Student: Which surface of the target does this binder cover?

Tutor: The target is UPF0058 protein AF_0738 from Archaeoglobus fulgidus. The binder, a nanobody, covers one face of its N-terminal helix, a neighbouring loop and part of a helix near the C-terminus. All structures and binding effects here are computed, not measured.

Student: I have both sequences, each numbered sequentially, with no antibody numbering scheme.

Target: MHKEEIILLHLTLYNIKKLFENAGIANGHFKAYDELGVQPVHIHKSKTEHKKAISLLCKGISEIFRERSPEDLIESENLKFVIESIAPELCEP

Starting binder: EVQLVESGGGVVQPGGSLRLSCAASGFTSDVYLSYWYRQAAGIERELIASIDNEGNTDYVDSVKGRFTISRDNSENTMYLQMNSLRAEDTGLYYCARAEVRFSGRGIKLRLRFDYWGQGTLVTVSS

The two are predicted to dock like this:
């Protein structure tokens, strides 16, 4: 992948992180990402550094979903809001 | 539709300054990055400066301290102030913008380069 494609993926996941934070359900799961200090704007950082940041964002997102039981997923208004923001097709009848 | 138009290129002596402009239209997103690229003849284009929607900036080492990216929110225009220009800064300069939108229709990812036939040429020569 070219560096600009990696940065676009990083930007997408960074915004998904923001959705979870704004919905109050991030629960500290992005702490490792925040501590790394690599953001999409940091074009001077390497592709490897951006890929590590992407990996940490994916891990944080995955941990949020693992934290919730199937029953919680069905009833969570905050998680539904995030899903509708990302993939509204999944929420339409 | 997003459109980006570069201007402000020209011929300048080493040590001189230029200010490039990137006029943008059709932006609809709250979350984005804007960039400047440059391309010298026979070389892959190089991402040199970036600014996000919060005003954070970054630069590659080759231009850091000499170039400044900035934005005028009221005119939807991005700038690249280039000081202490060197011969190796010669090239075709392009602006680009990446957007992410989460509103009701999923994620839209757009990277726009206005390089179809243009860019703005910067020549640094004695």
């Amino acid at each position: 992948m070219h560096k600009e494609e990696i940065i676009l993926l990083h930007l997408t996941l960074y915004n998904i992180k923001k959705l979870f934070e704004n919905a109050g359900i991030a629960n500290g799961h992005f702490k490792a990402y925040d501590e790394l200090g690599v953001q999409p704007v940091h074009i001077h950082k390497s592709k490897t550094e951006h890929k590590k940041a992407i990996s940490l964002l994916c891990k944080g997102i995955s941990e949020i979903f693992r934290e919730r039981s199937p029953e919680d997923l069905i009833e969570s208004e905050n998680l539904k809001f995030v899903i509708e923001s990302i993939a509204p097709e999944l929420c339409e009848p | 539709e997003v459109q980006l138009v570069e201007s402000g290129g020209g011929v300048v002596q080493p040590g001189g300054s230029l200010r490039l402009s990137c006029a943008a239209s059709g932006f609809t997103s709250d979350v984005y990055l804007s960039y400047w690229y440059r391309q010298a003849a026979g070389i892959e284009r190089e991402l040199i400066a970036s600014i996000d929607n919060e005003g954070n900036t970054d630069y590659v080492d080759s231009v850091k301290g000499r170039f400044t990216i900035s934005r005028d929110n009221s005119e939807n225009t991005m700038y690249l102030q280039m000081n202490s220009l060197r011969a190796e800064d010669t090239g075709l300069y392009y602006c680009a913008r990446a957007e992410v939108r989460f509103s009701g229709r999923g994620i839209k990812l757009r990277l726009r380069f206005d390089y179809w036939g243009q860019g703005t040429l910067v020549t640094v020569s004695s």

What does the first trial, p.Tyr59Thr, do?

Tutor: It is predicted to boost binding slightly and becomes the running best, on which further substitutions are made. In the binder's CDR2, Tyr59 grazes target Ile43 and His44, while threonine grazes only His44. Binder Val60 now rests on target Ile43, so the smaller neighbour may help it settle, although binder Phe102 leaves target Asn15 and Leu19.

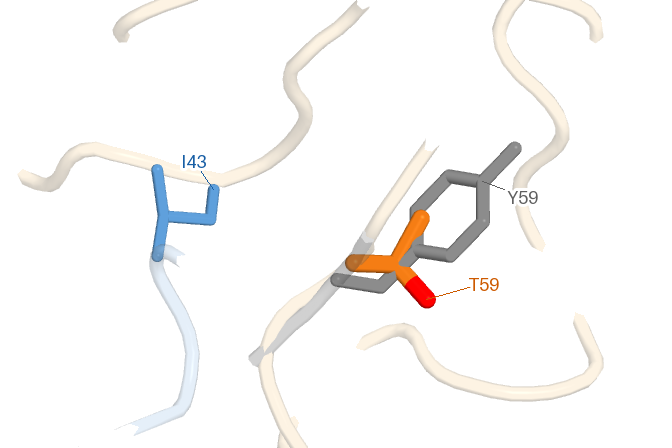
Substitution p.Tyr59Thr near target Ile43, with the old side chain gray, the new one orange and target residues blue. Each close-up shows one of several predicted models, with close polar atoms joined by dashes; the discussion ignores those that don't recur across predictions.

Student: What about p.Leu33Phe + p.Ser50Tyr?

Tutor: Predicted affinity is far lower, so the pair is dropped. In the running best, Leu33 of CDR1 lies against target Leu11, Pro40 and Val41, and Ser50 of CDR2 hydrogen-bonds to the target's Val41 backbone. The variant cannot be placed reliably. Two aromatic rings may crowd this spot, but neither can be blamed alone.

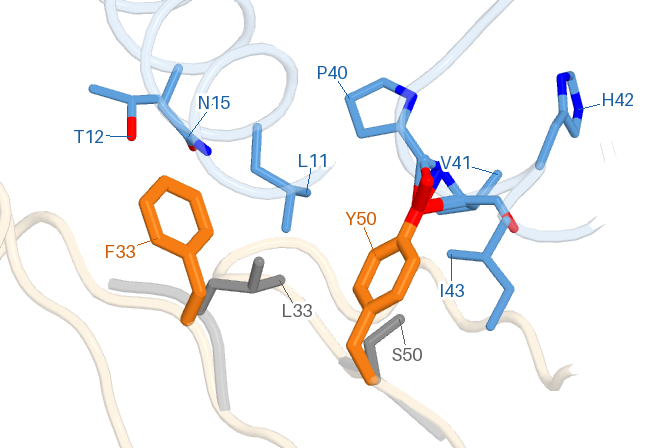
Substitutions p.Leu33Phe + p.Ser50Tyr with target Leu11, Val41 and Ile43, the old binder overlaid on the new pose.

Student: And p.Ser34Met + p.Leu109Val?

Tutor: Predicted affinity is essentially unchanged, and neither is kept. CDR1 position 34 makes no lasting contact with either side chain. In CDR3, Leu109 skims target Thr12, whereas valine leans on target Leu8. Binder Phe102 regains its lost contacts, but binder Tyr37 loses a hydrogen bond to target Glu4, so the changes may cancel.

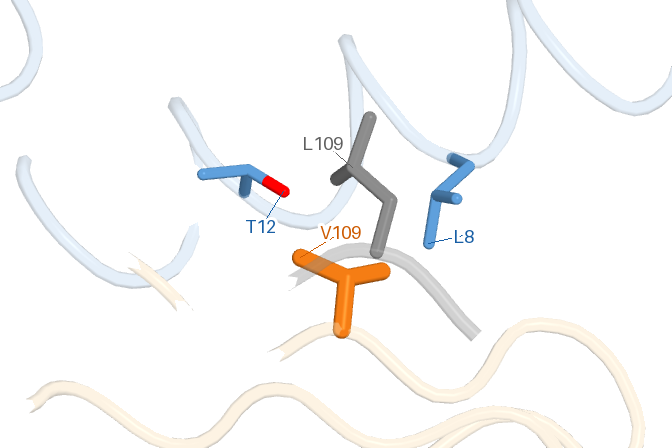
Substitution p.Leu109Val with target Leu8 and Thr12, the old binder overlaid on the new pose.

Student: How does p.Glu54Phe + p.Arg110Glu + p.Leu111Phe fare?

Tutor: It outperforms the running best by a wide margin in silico, and all three carry forward. In CDR3, Phe111 keeps leucine's contacts with target Glu5 and Leu8 and adds Leu9, plausibly covering more hydrophobic helix surface. Binder position 110 loses its faint touch on target Leu8. In CDR2, position 54 trades a hydrogen bond to target Tyr14 and a salt bridge to Lys18 for packing against both and Asn15.

The pose also shifts: binder Asn53 and Asn56 gain hydrogen bonds to target Asn15 and Tyr14, respectively, while binder Asp58 lets go of target Ile43. No single substitution can take the credit.

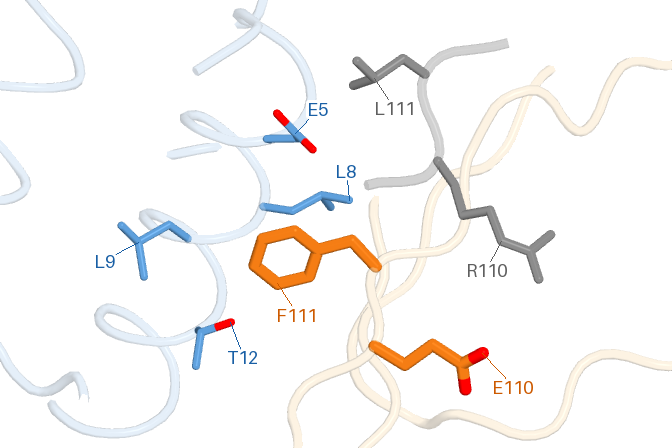
Substitutions p.Arg110Glu + p.Leu111Phe with target Glu5, Leu8 and Leu9, the old binder overlaid on the new pose.

Student: What follows from p.Phe54Val + p.Ala98Ser?

Tutor: This design is slightly superior by the score and becomes the running best. Binder Val54 still meets target Tyr14 and Lys18, though no longer Asn15, suggesting that the ring is dispensable. In CDR3, Ser98 touches target Leu8 as alanine does. Binder Asn56 gains target Gln39, while binder Asp114 approaches the like-charged target Glu4. These contacts do not clearly explain the gain.

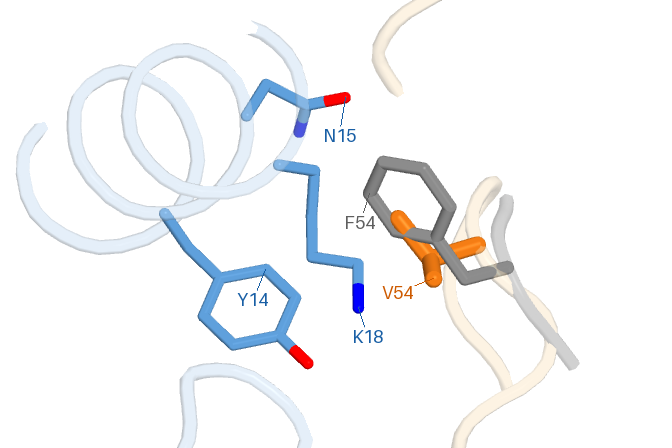
Substitution p.Phe54Val beside target Tyr14, Asn15 and Lys18.

Student: What about p.Asp58Thr + p.Arg112Met?

Tutor: It is about level by the score and is not adopted. Binder Asp58 contacts target Val41 and His42, and threonine keeps only Val41. Binder position 112 merely brushes target Leu8 either way. CDR3 gains contacts with target Asn78, Leu79 and Val82, perhaps offsetting the loss of binder Ser50's hydrogen bond.

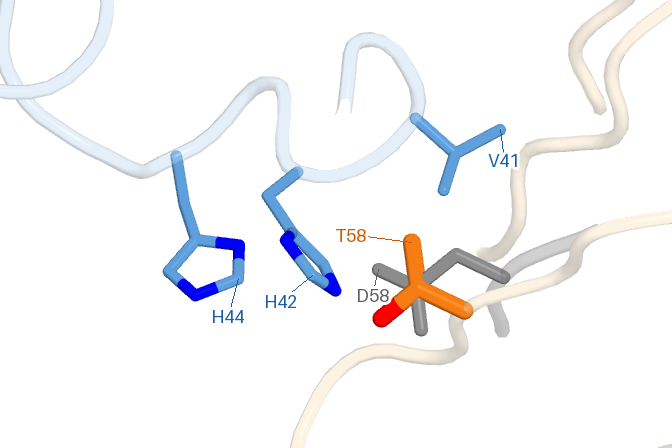
Substitution p.Asp58Thr beside target Val41, His42 and His44.

Student: And p.Arg105Gly + p.Leu109Ile?

Tutor: Predicted binding hardly moves, so the running best stands. Binder Arg105 has no stable partner, and glycine only skims target Asn78. At binder position 109, isoleucine keeps target Ile86 and exchanges Thr12 for Val82. One aliphatic side chain seems to serve about as well as the other.

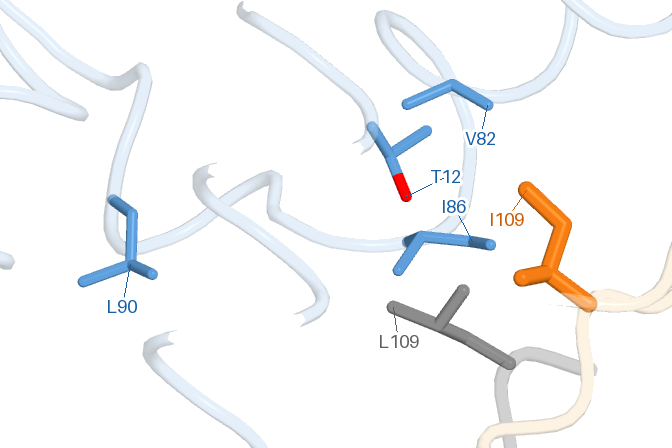
Substitution p.Leu109Ile among target Thr12, Val82, Ile86 and Leu90.

Student: What happens with p.Ser50Asp + p.Leu109Phe?

Tutor: The pair is predicted to diminish binding greatly and is discarded. Binder Ser50 normally bonds to the target's Val41 backbone, and binder Leu109 rests on target Thr12 and Ile86. The variant has no dependable pose to compare. Burying a carboxylate against the loop could be costly, as could the bulkier ring, but this trial cannot separate them.

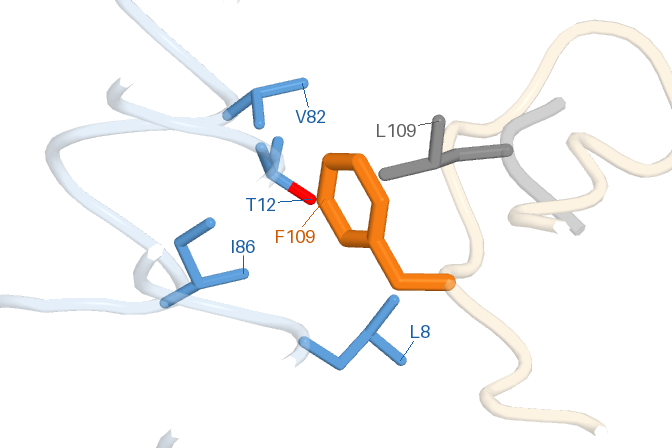
Substitution p.Leu109Phe with target Leu8, Thr12, Val82 and Ile86, the old binder overlaid on the new pose.

Student: How about p.Asn56Glu + p.Phe111Leu + p.Arg112Tyr?

Tutor: It roughly ties in silico and is not kept. Binder Glu56 preserves asparagine's hydrogen bond to target Tyr14 and its contacts with Gln39 and Val41. Binder Leu111 still reaches target Glu5, Leu8 and Leu9, and position 112 stays peripheral. In this combination, leucine apparently does the ring's job.

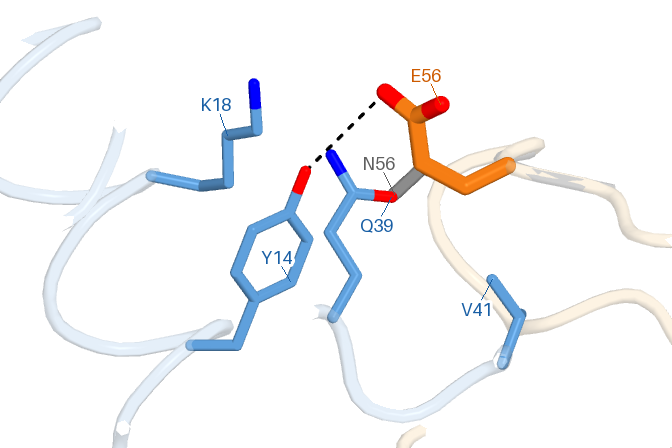
Substitution p.Asn56Glu among target Tyr14, Lys18, Gln39 and Val41.

Student: What does p.Phe102Val do alone?

Tutor: Predicted affinity stays about the same, and phenylalanine remains. This CDR3 position switches from target Thr12 to Val82, while binder Gly106 gains a backbone-to-backbone hydrogen bond with target Ser85. The loop appears able to accommodate a smaller hydrophobic residue.

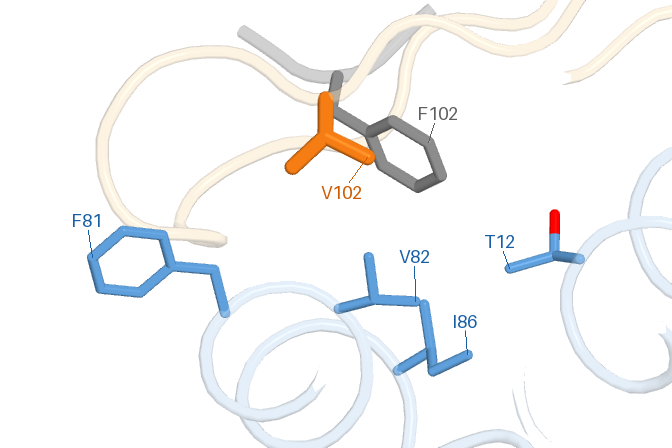
Substitution p.Phe102Val among target Thr12, Phe81, Val82 and Ile86.

Student: And p.Asn56Leu + p.Phe111Asn?

Tutor: That design is far inferior by the score and is rejected. Binder Leu56 lies against target Tyr14, Gln39 and Val41 but cannot make asparagine's hydrogen bond. Binder Asn111 loses target Leu9 and only grazes Glu5 and Leu8, and binder Ser98 also leaves that Leu8. A small polar amide probably covers leucines poorly, though the missing hydrogen bond may contribute.

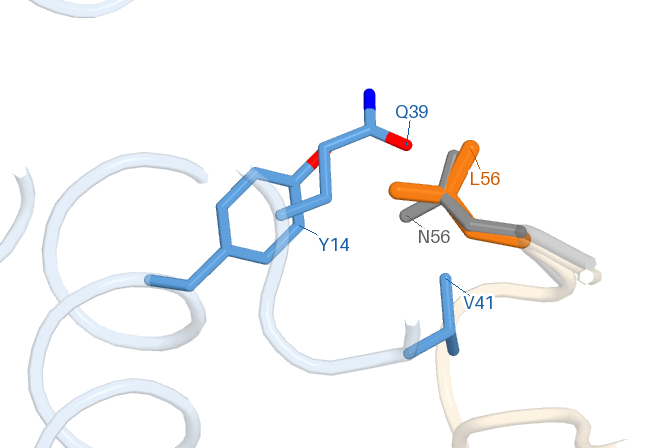
Substitution p.Asn56Leu beside target Tyr14, Gln39 and Val41.

Student: What comes of p.Ser50Leu + p.Arg105Met?

Tutor: There is no clear change in predicted affinity, and neither carries forward. Binder Leu50 replaces serine's hydrogen bond with packing against target Val41 and Ile43, while binder position 105 remains unengaged. Hydrophobic contact may compensate for the bond, so position 50 need not be small or polar, although binder Leu33 and Tyr35 each lose a loop contact.

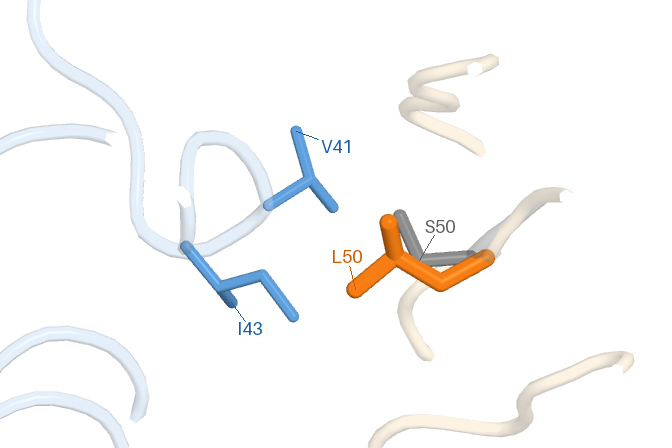
Substitution p.Ser50Leu beside target Val41 and Ile43.

Student: What about p.Val54Glu?

Tutor: It performs about equally in silico, so valine stays. Glutamate, the binder's original residue, lies against target Tyr14 and Lys18 as valine does, without its earlier salt bridge. This isolated reversal suggests that the earlier large gain does not depend on removing Glu54.

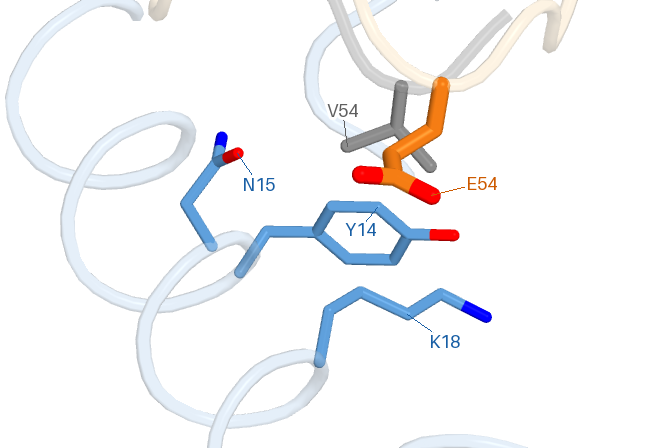
Substitution p.Val54Glu beside target Tyr14, Asn15 and Lys18.

Student: How does p.Tyr35Ile + p.Ser50Ile compare?

Tutor: It underperforms severely in silico and is dropped. Tyr35 in CDR1 rests on target Ile43, whereas Ile35 has no lasting contact. Binder Ile50 exchanges the hydrogen bond for packing on target Val41 and Ile43. Since leucine makes that exchange without evident penalty, losing tyrosine is the likelier cause, but isoleucine's branching near the backbone could matter too.

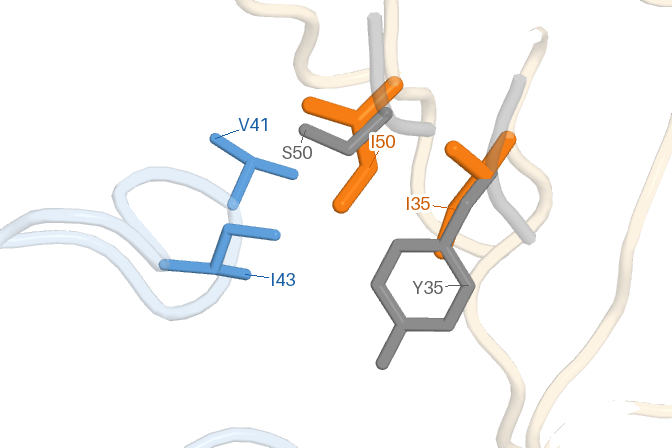
Substitutions p.Tyr35Ile + p.Ser50Ile beside target Val41 and Ile43.

Student: And p.Ser98Ala + p.Glu110Arg + p.Phe111Leu?

Tutor: Predicted affinity is lower, so these reversions are not kept. Binder position 98 still touches target Leu8, and position 110 still lacks a steady partner. Binder Leu111, however, holds only target Leu8, losing Glu5 and Leu9. It keeps those in the earlier tied trial, so coverage of this patch may matter more than aromaticity. The other reversions could also contribute.

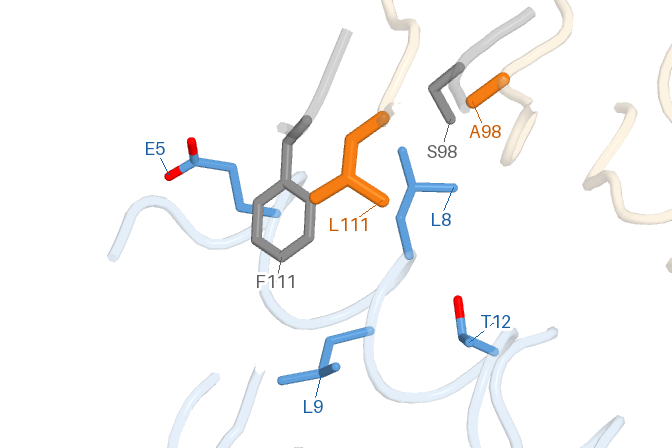
Substitutions p.Ser98Ala + p.Phe111Leu with target Glu5, Leu8, Leu9 and Thr12.

Student: What does p.Asp58Arg + p.Phe111Asn give?

Tutor: It is predicted to diminish binding sharply, leaving the running best in place. Binder Asp58 ordinarily contacts target Val41 and His42, and binder Phe111 covers target Glu5, Leu8 and Leu9. No trustworthy arrangement emerges for the variant. Both designs with Asn111 fare badly, which casts suspicion on it, though neither isolates it.

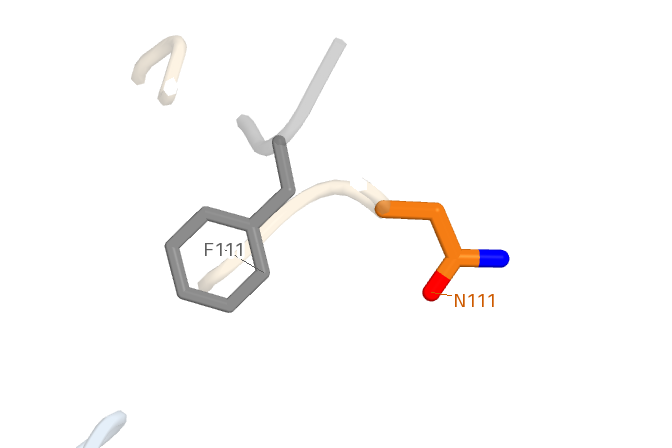
Substitution p.Phe111Asn, the old binder overlaid on the new pose, with no target residue near enough to draw.

Student: How about p.Arg105Gly + p.Ile107Leu + p.Leu109Pro?

Tutor: By the score it is comparable, and it is not adopted. Binder position 105 stays free, and position 107 goes from grazing target Ser85 to grazing Ile86 and Glu89 as well. Binder Pro109 trades target Thr12 and Ile86 for Leu90. A new salt bridge between binder Lys108 and target Glu89 accompanies no net gain, perhaps because water competes for those charges.

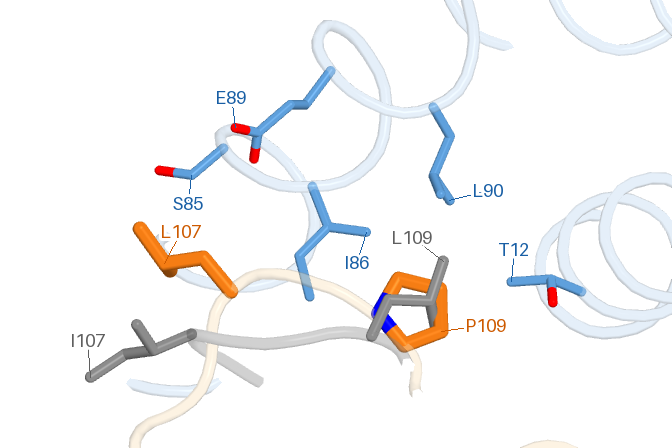
Substitutions p.Ile107Leu + p.Leu109Pro among target Ser85, Ile86, Glu89 and Leu90.

Student: What happens with p.Asp52Met + p.Phe102Ile?

Tutor: Predicted binding is much the same, so neither is retained. In CDR2, Asp52 touches target Val41, while the longer methionine also reaches Leu11, Tyr14 and Pro40. Binder position 102 moves from target Thr12 to Ile86. Losses elsewhere, including binder Val54's contact with target Lys18, may offset the broader packing.

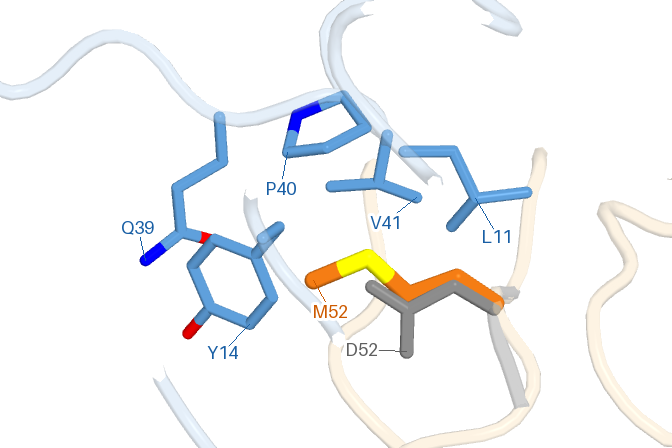
Substitution p.Asp52Met among target Leu11, Tyr14, Pro40 and Val41.

Student: And p.Thr59Tyr + p.Arg105Gly + p.Leu109Pro?

Tutor: It roughly matches the running best in silico and does not replace it. Binder position 59 has no stable contact either way, so threonine's early advantage may depend on context. Binder Gly105 skims target Phe81, and binder Pro109 keeps target Ile86 but loses Thr12. The salt bridge from binder Lys108 to target Glu89 reappears, again without net benefit.

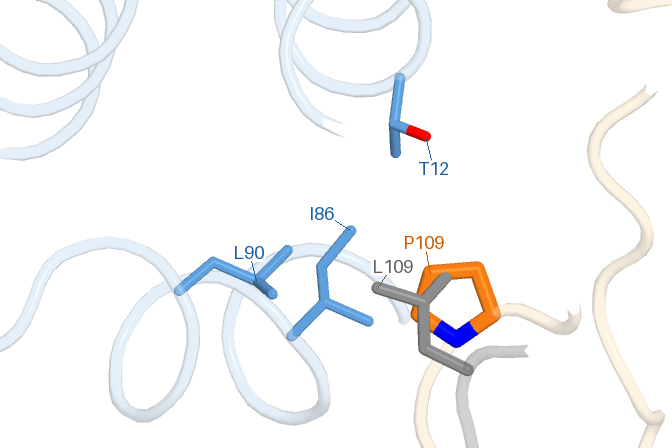
Substitution p.Leu109Pro beside target Thr12, Ile86 and Leu90.

Student: Which design is best overall?

Tutor: The one from the fifth trial, carrying p.Glu54Val + p.Tyr59Thr + p.Ala98Ser + p.Arg110Glu + p.Leu111Phe. Its predicted affinity is far higher than the starting binder's, and its interface is modelled with confidence.

Final binder: EVQLVESGGGVVQPGGSLRLSCAASGFTSDVYLSYWYRQAAGIERELIASIDNVGNTDTVDSVKGRFTISRDNSENTMYLQMNSLRAEDTGLYYCARSEVRFSGRGIKLEFRFDYWGQGTLVTVSS

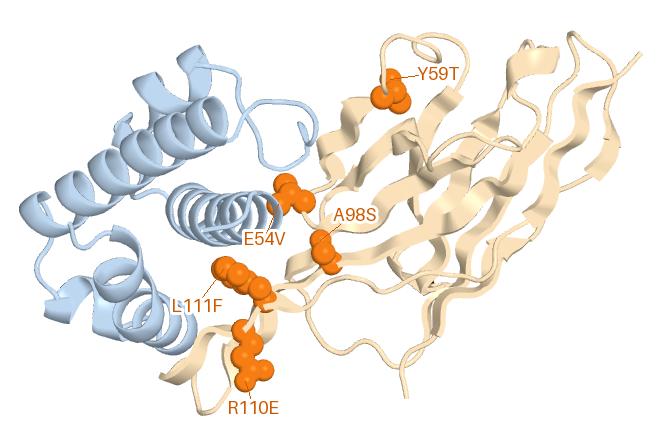
The whole final complex, with the target pale blue, the binder pale orange and side chains that differ from the start as orange spheres.

Student: So what does this target want from a binder?

Tutor: The predictions favor a large hydrophobic side chain at binder position 111, covering target Glu5, Leu8 and Leu9. Phenylalanine does this, and leucine only sometimes. Along the same helix, they favor keeping binder Val31 and Leu33 against target Leu11, with hydrogen-bonding side chains at binder positions 53 and 56 for target Asn15 and Tyr14. Against the target's Val41 to Ile43 loop, they favor binder Tyr35 with serine or leucine at position 50.

Binder positions 52, 54, 102, 105 and 107 look permissive, as does 109 among aliphatic residues and proline, and extra contacts near the target's C-terminus bring no clear predicted gain. The binder changes to avoid, each seen only in combination, are asparagine at 111, isoleucines at 35 and 50, aromatic rings at 33 and 50, and aspartate at 50 with phenylalanine at 109.